Designing a minibinder against small ubiquitin-related modifier 3

The target is vertebrate small ubiquitin-related modifier 3: MSEEKPKEGVKTENDHINLKVAGQDGSVVQFKIKRHTPLSKLMKAYCERQGLSMRQIRFRFDGQPINETDTPAQLEMEDEDTIDVFQQQTGGSRVASCLLGSGL

The starting binder is: SSPAAEARENYRFLLESKRMLRRARRIGPRAMRDVLTRIEPGLDDDLLRSRSPLVRRAYRDAMRLVARAREEIAAAQ

Structure prediction before any mutation:
Amino acid sequence: MSEEKPKEGVKTENDHINLKVAGQDGSVVQFKIKRHTPLSKLMKAYCERQGLSMRQIRFRFDGQPINETDTPAQLEMEDEDTIDVFQQQTGGSRVASCLLGSGL
Amino acid sequence: SSPAAEARENYRFLLESKRMLRRARRIGPRAMRDVLTRIEPGLDDDLLRSRSPLVRRAYRDAMRLVARAREEIAAAQ
């Protein structure tokens, strides 16, 4: 008969969350990041992986632009949340094009 | 309305719903229940079949937040 002392529960907060970064082409890249790490780290990693520069695209969460110093905690992101990537604005209609379902 | 306008309306609604739920979670279970009551009529399962990838993803994300809110409400009772 084993009676183990509980060592569980030392973690009162989980500092890591899984975030999805979704492109307009339907692609998804997952990142694991601490809640207090600036999202610029994630955005730079995405650009390096995709061969893009930060000037070519915009990152949005719930339709709002993500600033380089924002953290998942500040934006109240939760595990499995999605960040959307859009082309740099040239007339303010990029989101509408995606909503047409054309796959652009 | 046109299909594009409908997709835009659905997308905006889903984004607003997510933001409302996040704010209500900070306030407490009663606020979450009030928000769920307000948004539930617009959370149509047909949105999983939207031609817009943005609408489909926003719907899945919103429903994840709804499920978490319901769990927290239940745990508080």

All structures and binding effects described here are inferred by computation, not observed in experiments.

1. The binder mutations S52→D/R57→F make predicted affinity rise sharply over the starting design. In helix 4, R57 lies against target A22 and forms a salt bridge with D84, whereas F57 rests on target A22, G26 and V28, a patch that plausibly suits an uncharged ring. Binder loop position 52 makes no lasting contact before or after. The binder also shifts: its Y11 gains contacts with target D84 and F86, its P53 meets target G26, and its R68 loses a hydrogen bond to the target's D79 backbone. This candidate alone cannot divide the credit, and both mutations go forward in the reference, the best design so far.

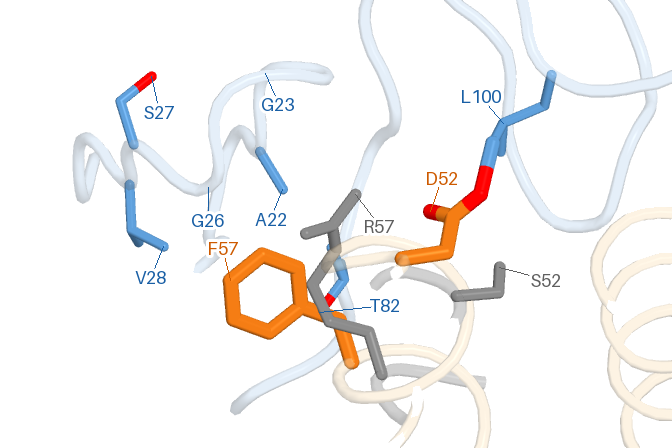
S52→D/R57→F, with old side chains in gray, new ones in orange, and target residues, including A22, G26 and V28, in blue. Here and below, any dashes link polar atoms that lie close in one sampled model; the discussion ignores those that don't recur across predictions.

2. R22→E, in binder helix 1, is predicted to be very damaging. In the reference, the arginine leans on target F61 and forms salt bridges with D62 and D81. Glutamate would put a negative charge beside those carboxylates, which probably explains why the candidate cannot be placed reliably on the target. The binder keeps R22.

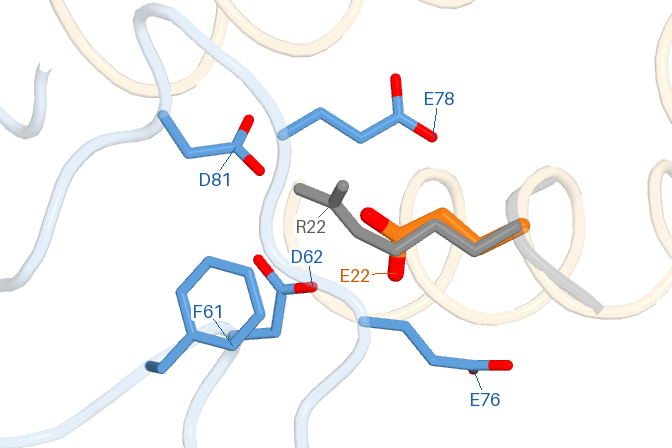
R22→E overlaid on the reference pose, with target F61, D62, E76, E78 and D81.

3. With P53→R, the candidate is expected to be a much weaker binder than the reference. P53 sits in helix 4 against target G26, and with arginine there, no convincing bound arrangement emerges. Glycine allows a close approach, so a long charged side chain may not fit where the compact proline does. Losing proline's backbone rigidity could also matter.

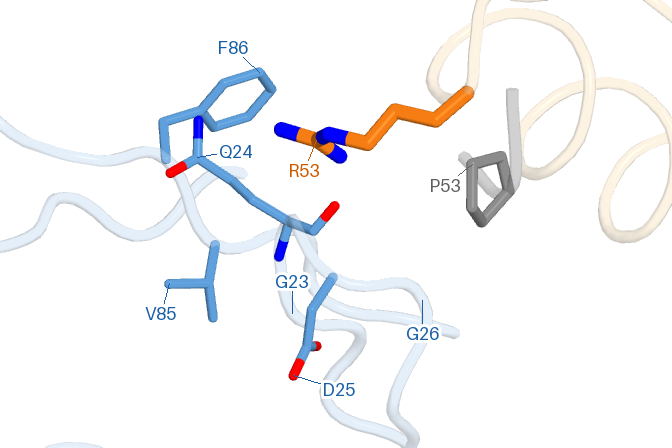
P53→R beside target G23, Q24, D25 and G26.

4. Predicted affinity falls steeply with R8→E/R22→E, both in helix 1. Binder R8 only grazes target G103, while R22 pairs with target D62 and D81. The candidate's position on the target is uncertain, so its new contacts are unknown. Reversing the charge at binder position 22 is already very costly alone, so this result says little about position 8.

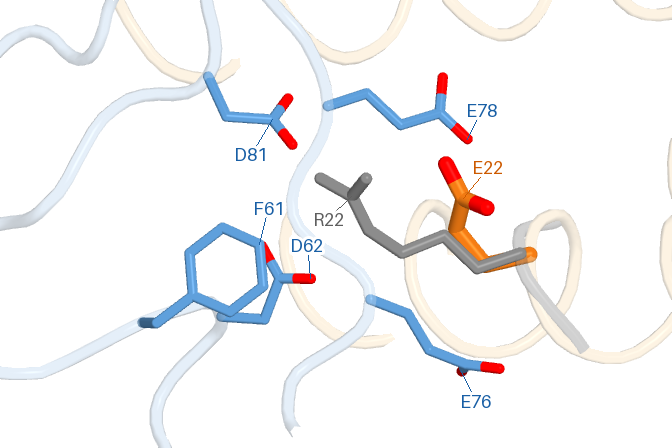
R22→E superimposed on the reference pose near target F61, D62 and D81.

5. The pair R22→D/L65→M is predicted to be highly damaging. Aspartate, like glutamate, would face target D62 and D81 with a repelling charge, and it has less chain to lay against target F61. Binder L65, in helix 4, only brushes target E78. No dependable complex is modelled; the lost arginine is the likelier cause, although the methionine's effect is not isolated.

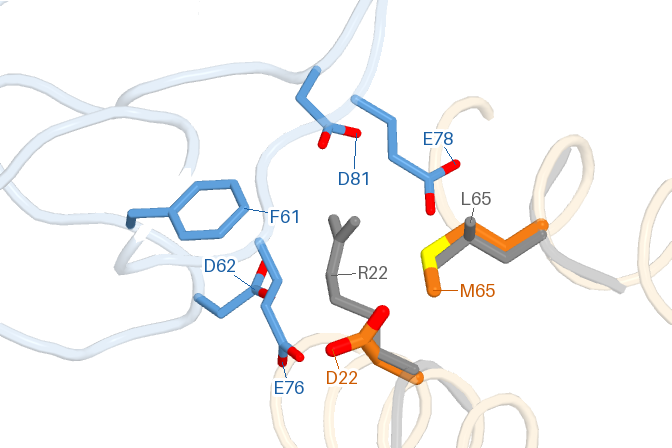
R22→D/L65→M laid onto the reference pose, with target F61, D62, E78 and D81.

6. L54→F, in helix 4, is predicted to be advantageous. The leucine touches target A22, Q24 and F86; phenylalanine keeps those neighbours and adds target G23 and D84. The broader ring probably covers this part of the sheet more completely, and it offers target F86 an aromatic partner. This candidate becomes the reference, carrying D52, F54 and F57.

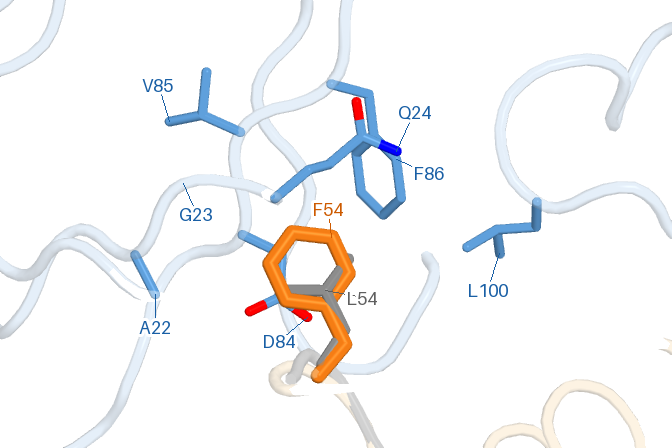
L54→F among target A22, G23, Q24, D84 and F86.

7. F57→R restores the starting residue, and predicted affinity falls a long way. Arginine still touches target A22, regains the salt bridge to D84 and hydrogen bonds to the G23 backbone, but it gives up target G26 and V28. Binder Y11 also loses its packing with target F86, and binder F54 with target A22. Since D52 stays in place, this isolates the value of F57: nonpolar coverage here appears to be worth more than the polar bonds replacing it.

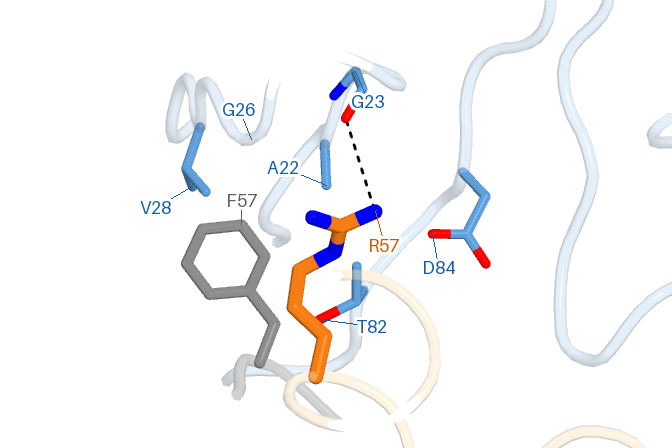
F57→R with target A22, G23, G26, V28 and D84.

8. A candidate with R25→N/F57→H is expected to be a far weaker binder. In helix 1, the shorter, neutral asparagine loses R25's salt bridge to target E78 and finds no stable partner. H57 retains target A22 but not G26 or V28, suggesting that a smaller, more polar ring covers the patch poorly. Binder R22 also loses its hydrogen bond to the target's E76 backbone. Either mutation, or both, could be responsible.

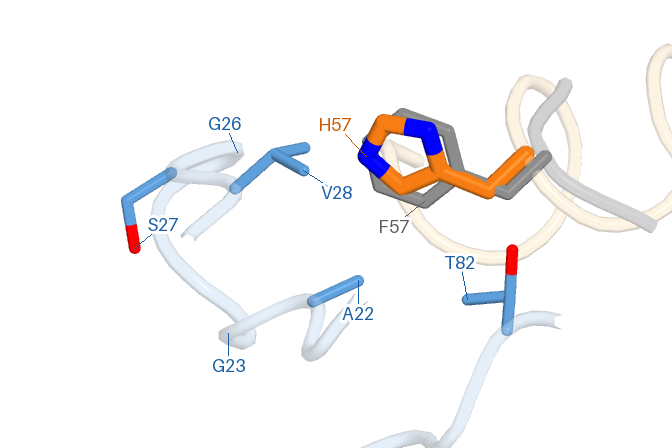
F57→H facing target A22, G26 and V28.

9. With R33→L, predicted affinity falls below that of the reference. This position is in binder helix 2, and neither side chain engages the target consistently, so the contacts do not explain the result. One possibility is that removing a positive charge reduces long-range attraction to the acidic site.

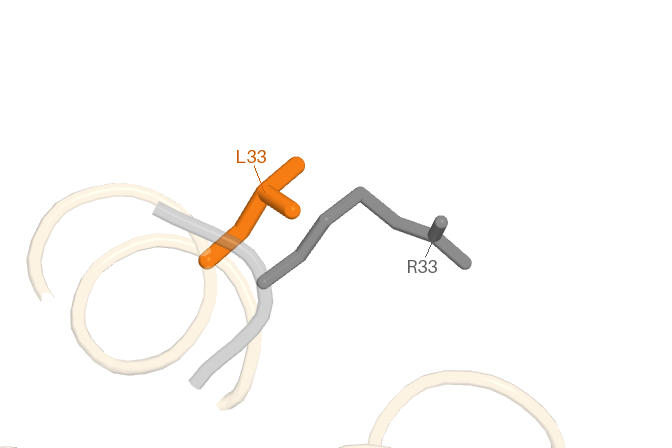
R33→L on the binder, with no target residue near enough to draw.

10. R8→Y/R64→G is predicted to be severely damaging. Binder R8 only skims target L104, while Y8 settles against target C98 and L99, and nearby binder residues pick up target R94 and V95. In helix 4, however, glycine loses R64's packing and backbone hydrogen bond with target E80 and its salt bridge to D81. Binder K18, R22 and F54 lose contacts too. Glycine also tends to destabilize helices, making it a reasonable suspect, but the mutations are not separated.

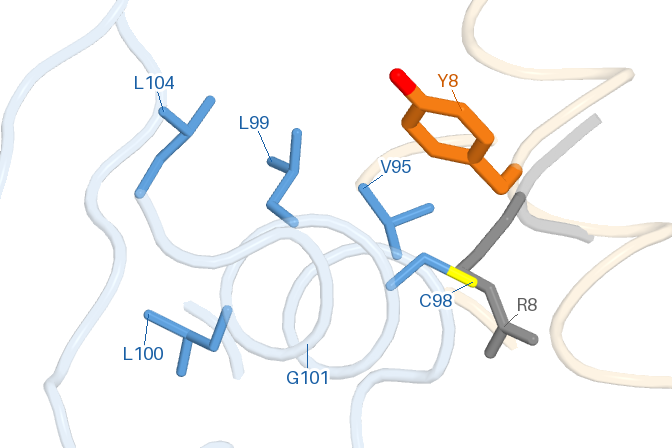
R8→Y near target V95, C98, L99 and L104.

11. Predicted affinity falls sharply with R22→F/R68→Y. In the reference, binder R22 pairs with target D62 and D81, and binder R68, in helix 4, with target E78. Aromatic rings offer packing surface but no positive charge to complement those acids, which may be why no trustworthy binding geometry is found. The share of each mutation is unknown.

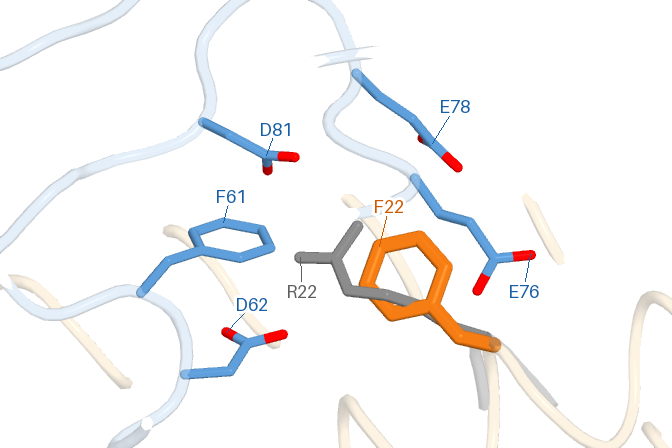
R22→F placed on the reference pose, with target F61, D62, E76 and D81.

12. L15→K/R64→Y is expected to give a much weaker binder. L15, in helix 1, lies against target D62, while R64 engages target E80 and D81. Lysine might seem a natural partner for an aspartate, but it could sacrifice leucine's fit and crowd the positive charges of binder K18 and R19. Tyrosine cannot reproduce R64's salt bridge. Both explanations are tentative, since the candidate has no well-defined placement.

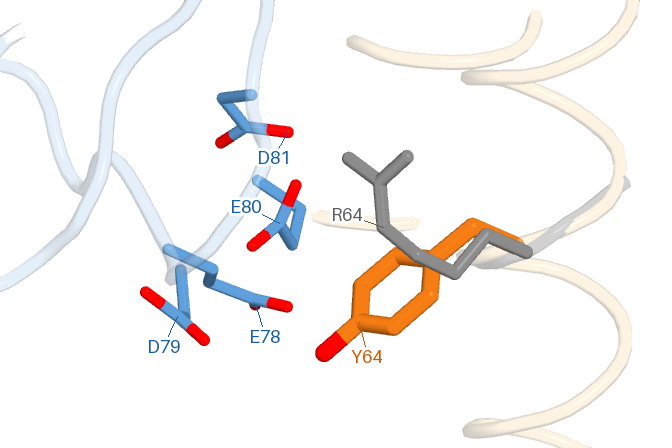
R64→Y overlaid on the reference pose beside target E78, D79, E80 and D81.

13. On its own, R22→H is predicted to be very damaging. Histidine is shorter than arginine and mostly neutral, so it is unlikely to bridge target D62 and D81 while reaching the E76 backbone. The modelled complex is unreliable, as with the acidic replacements. Avoiding repulsion is apparently not enough at this binder position, which seems to need positive charge, reach or both.

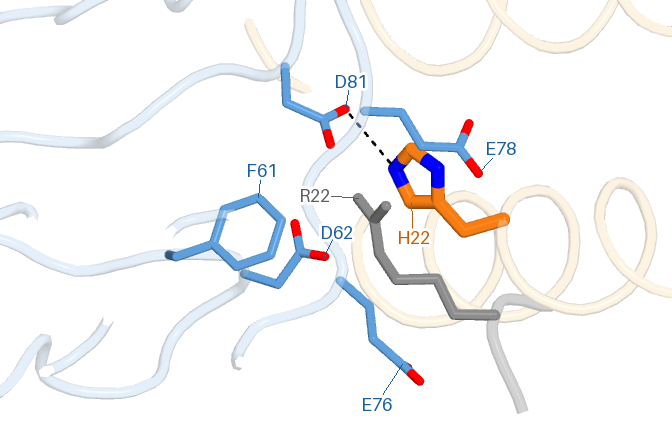
R22→H with target F61, D62, E76 and D81.

14. With R12→L/L65→Y, predicted affinity falls substantially. Binder position 12, in helix 1, has no persistent contact either way. Where L65 only brushes target E78, Y65 packs against and hydrogen bonds to target D81 and T82. But the binder moves, and its Y11, K18 and R26 lose their packing with target F86, D62 and E76, respectively. The bulky tyrosine may win local contacts at the expense of the overall fit, though R12→L could contribute.

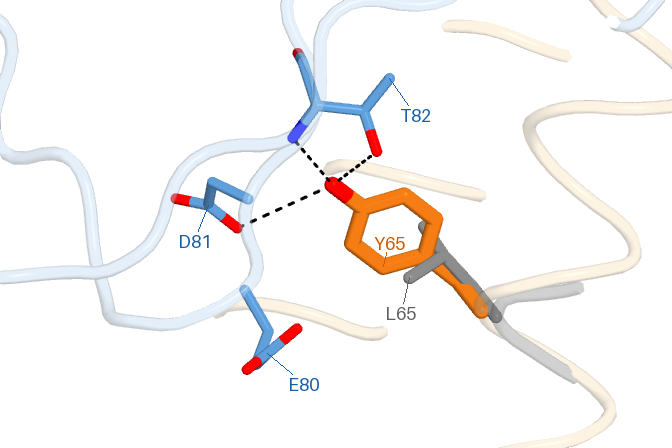
L65→Y near target E80, D81 and T82, with the reference binder laid onto the new pose.

15. F54→D is expected to make a far weaker binder. The reference's ring covers target A22, G23, Q24, D84 and F86. Aspartate would remove most of that surface and bring a negative charge close to target D84. Both effects plausibly contribute to the lack of a credible docked arrangement.

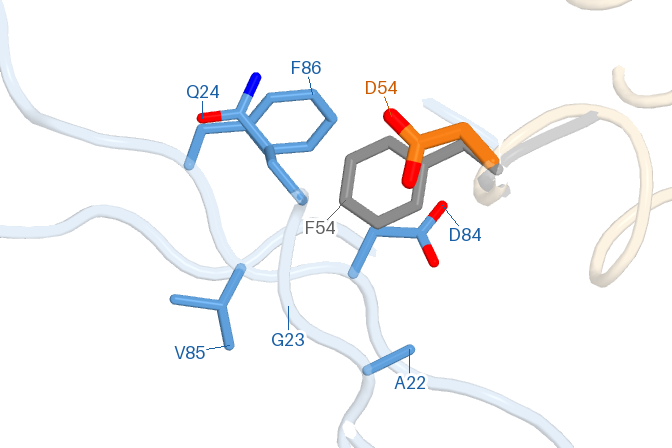
F54→D superimposed on the reference pose, with target A22, Q24, D84 and F86.

16. R8→L, in helix 1, is predicted to be damaging. Leucine exchanges a glancing contact with target L104 for packing against C98. Binder A4, Y11 and D52 gain contacts with target R94, V95 and S93, respectively, but Y11 comes away from target F86. Contacts with the target's C-terminal stretch may be a poor trade for that aromatic packing, and the lost positive charge could also count.

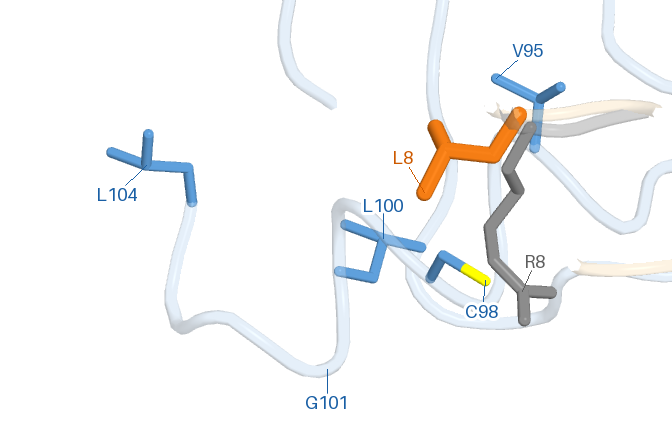
R8→L beside target V95, C98 and L104.

17. Predicted affinity falls far below the reference's with Y11→M/R12→Q, both in helix 1. Binder Y11 hydrogen bonds to target D84 and rests against F86; methionine, with neither hydroxyl nor ring, holds no lasting contact. Binder position 12 has no regular partner before or after. The tyrosine's loss is therefore the more evident explanation, though it is not tested alone.

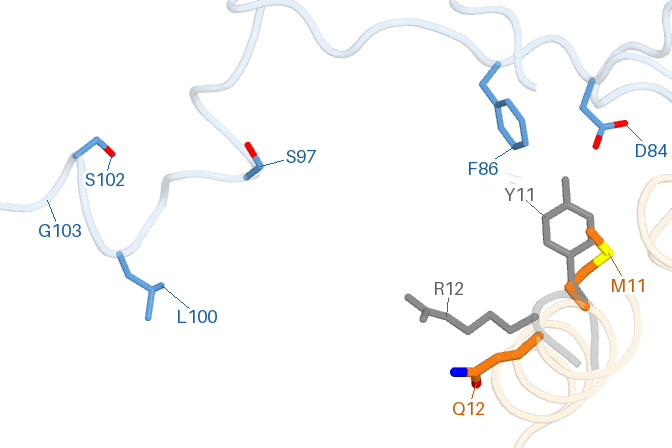
Y11→M/R12→Q with target residues including D84 and F86.

The best design overall is candidate 6, which carries S52→D/L54→F/R57→F. Its interface is modelled with confidence, and it is expected to be a much stronger binder than the starting design.

Its sequence is: SSPAAEARENYRFLLESKRMLRRARRIGPRAMRDVLTRIEPGLDDDLLRSRDPFVRFAYRDAMRLVARAREEIAAAQ

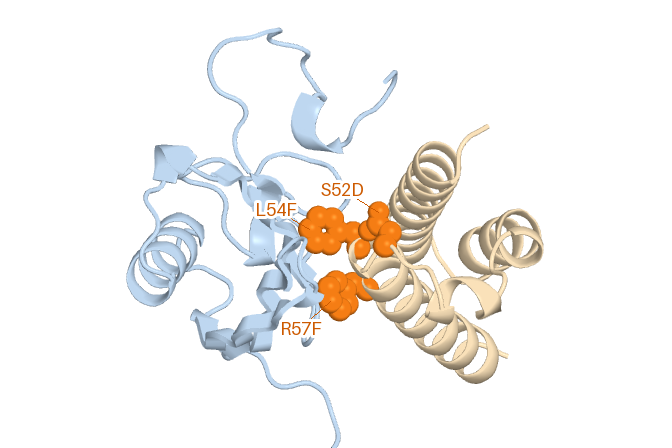
The whole final complex, with the target in pale blue, the binder in pale orange and side chains that differ from the start as orange spheres.

The predictions favor a binder that lays aromatic rings on the target's strands. Binder F54 covers the area around target A22, Q24 and F86, and binder F57 covers target A22, G26 and V28; single mutations support both choices. Beside them, compact P53 fits against target G26. Binder Y11 appears to help by joining a hydrogen bond to target D84 with packing on F86. D52 is carried along without evidence of a benefit of its own.

Against the target's acidic loops, the predictions favor long, positive side chains. Binder R22, between target D62 and D81, is the clearest case, as every replacement tried fares badly. Binder R64 engages target E80 and D81, and binder R25 and R68 pair with target E78, although these are only changed in combination. Binder L15, K18 and R19 around target D62, and binder R26 at target E76, complete the modelled interface without being tested individually.

The predictions disfavor acidic or neutral replacements at binder position 22 and the charged residues tried at 53, 54 and 57. They also caution against removing peripheral arginines such as R8 and R33, or accepting new contacts at the edge of the site that come with a loss of established packing.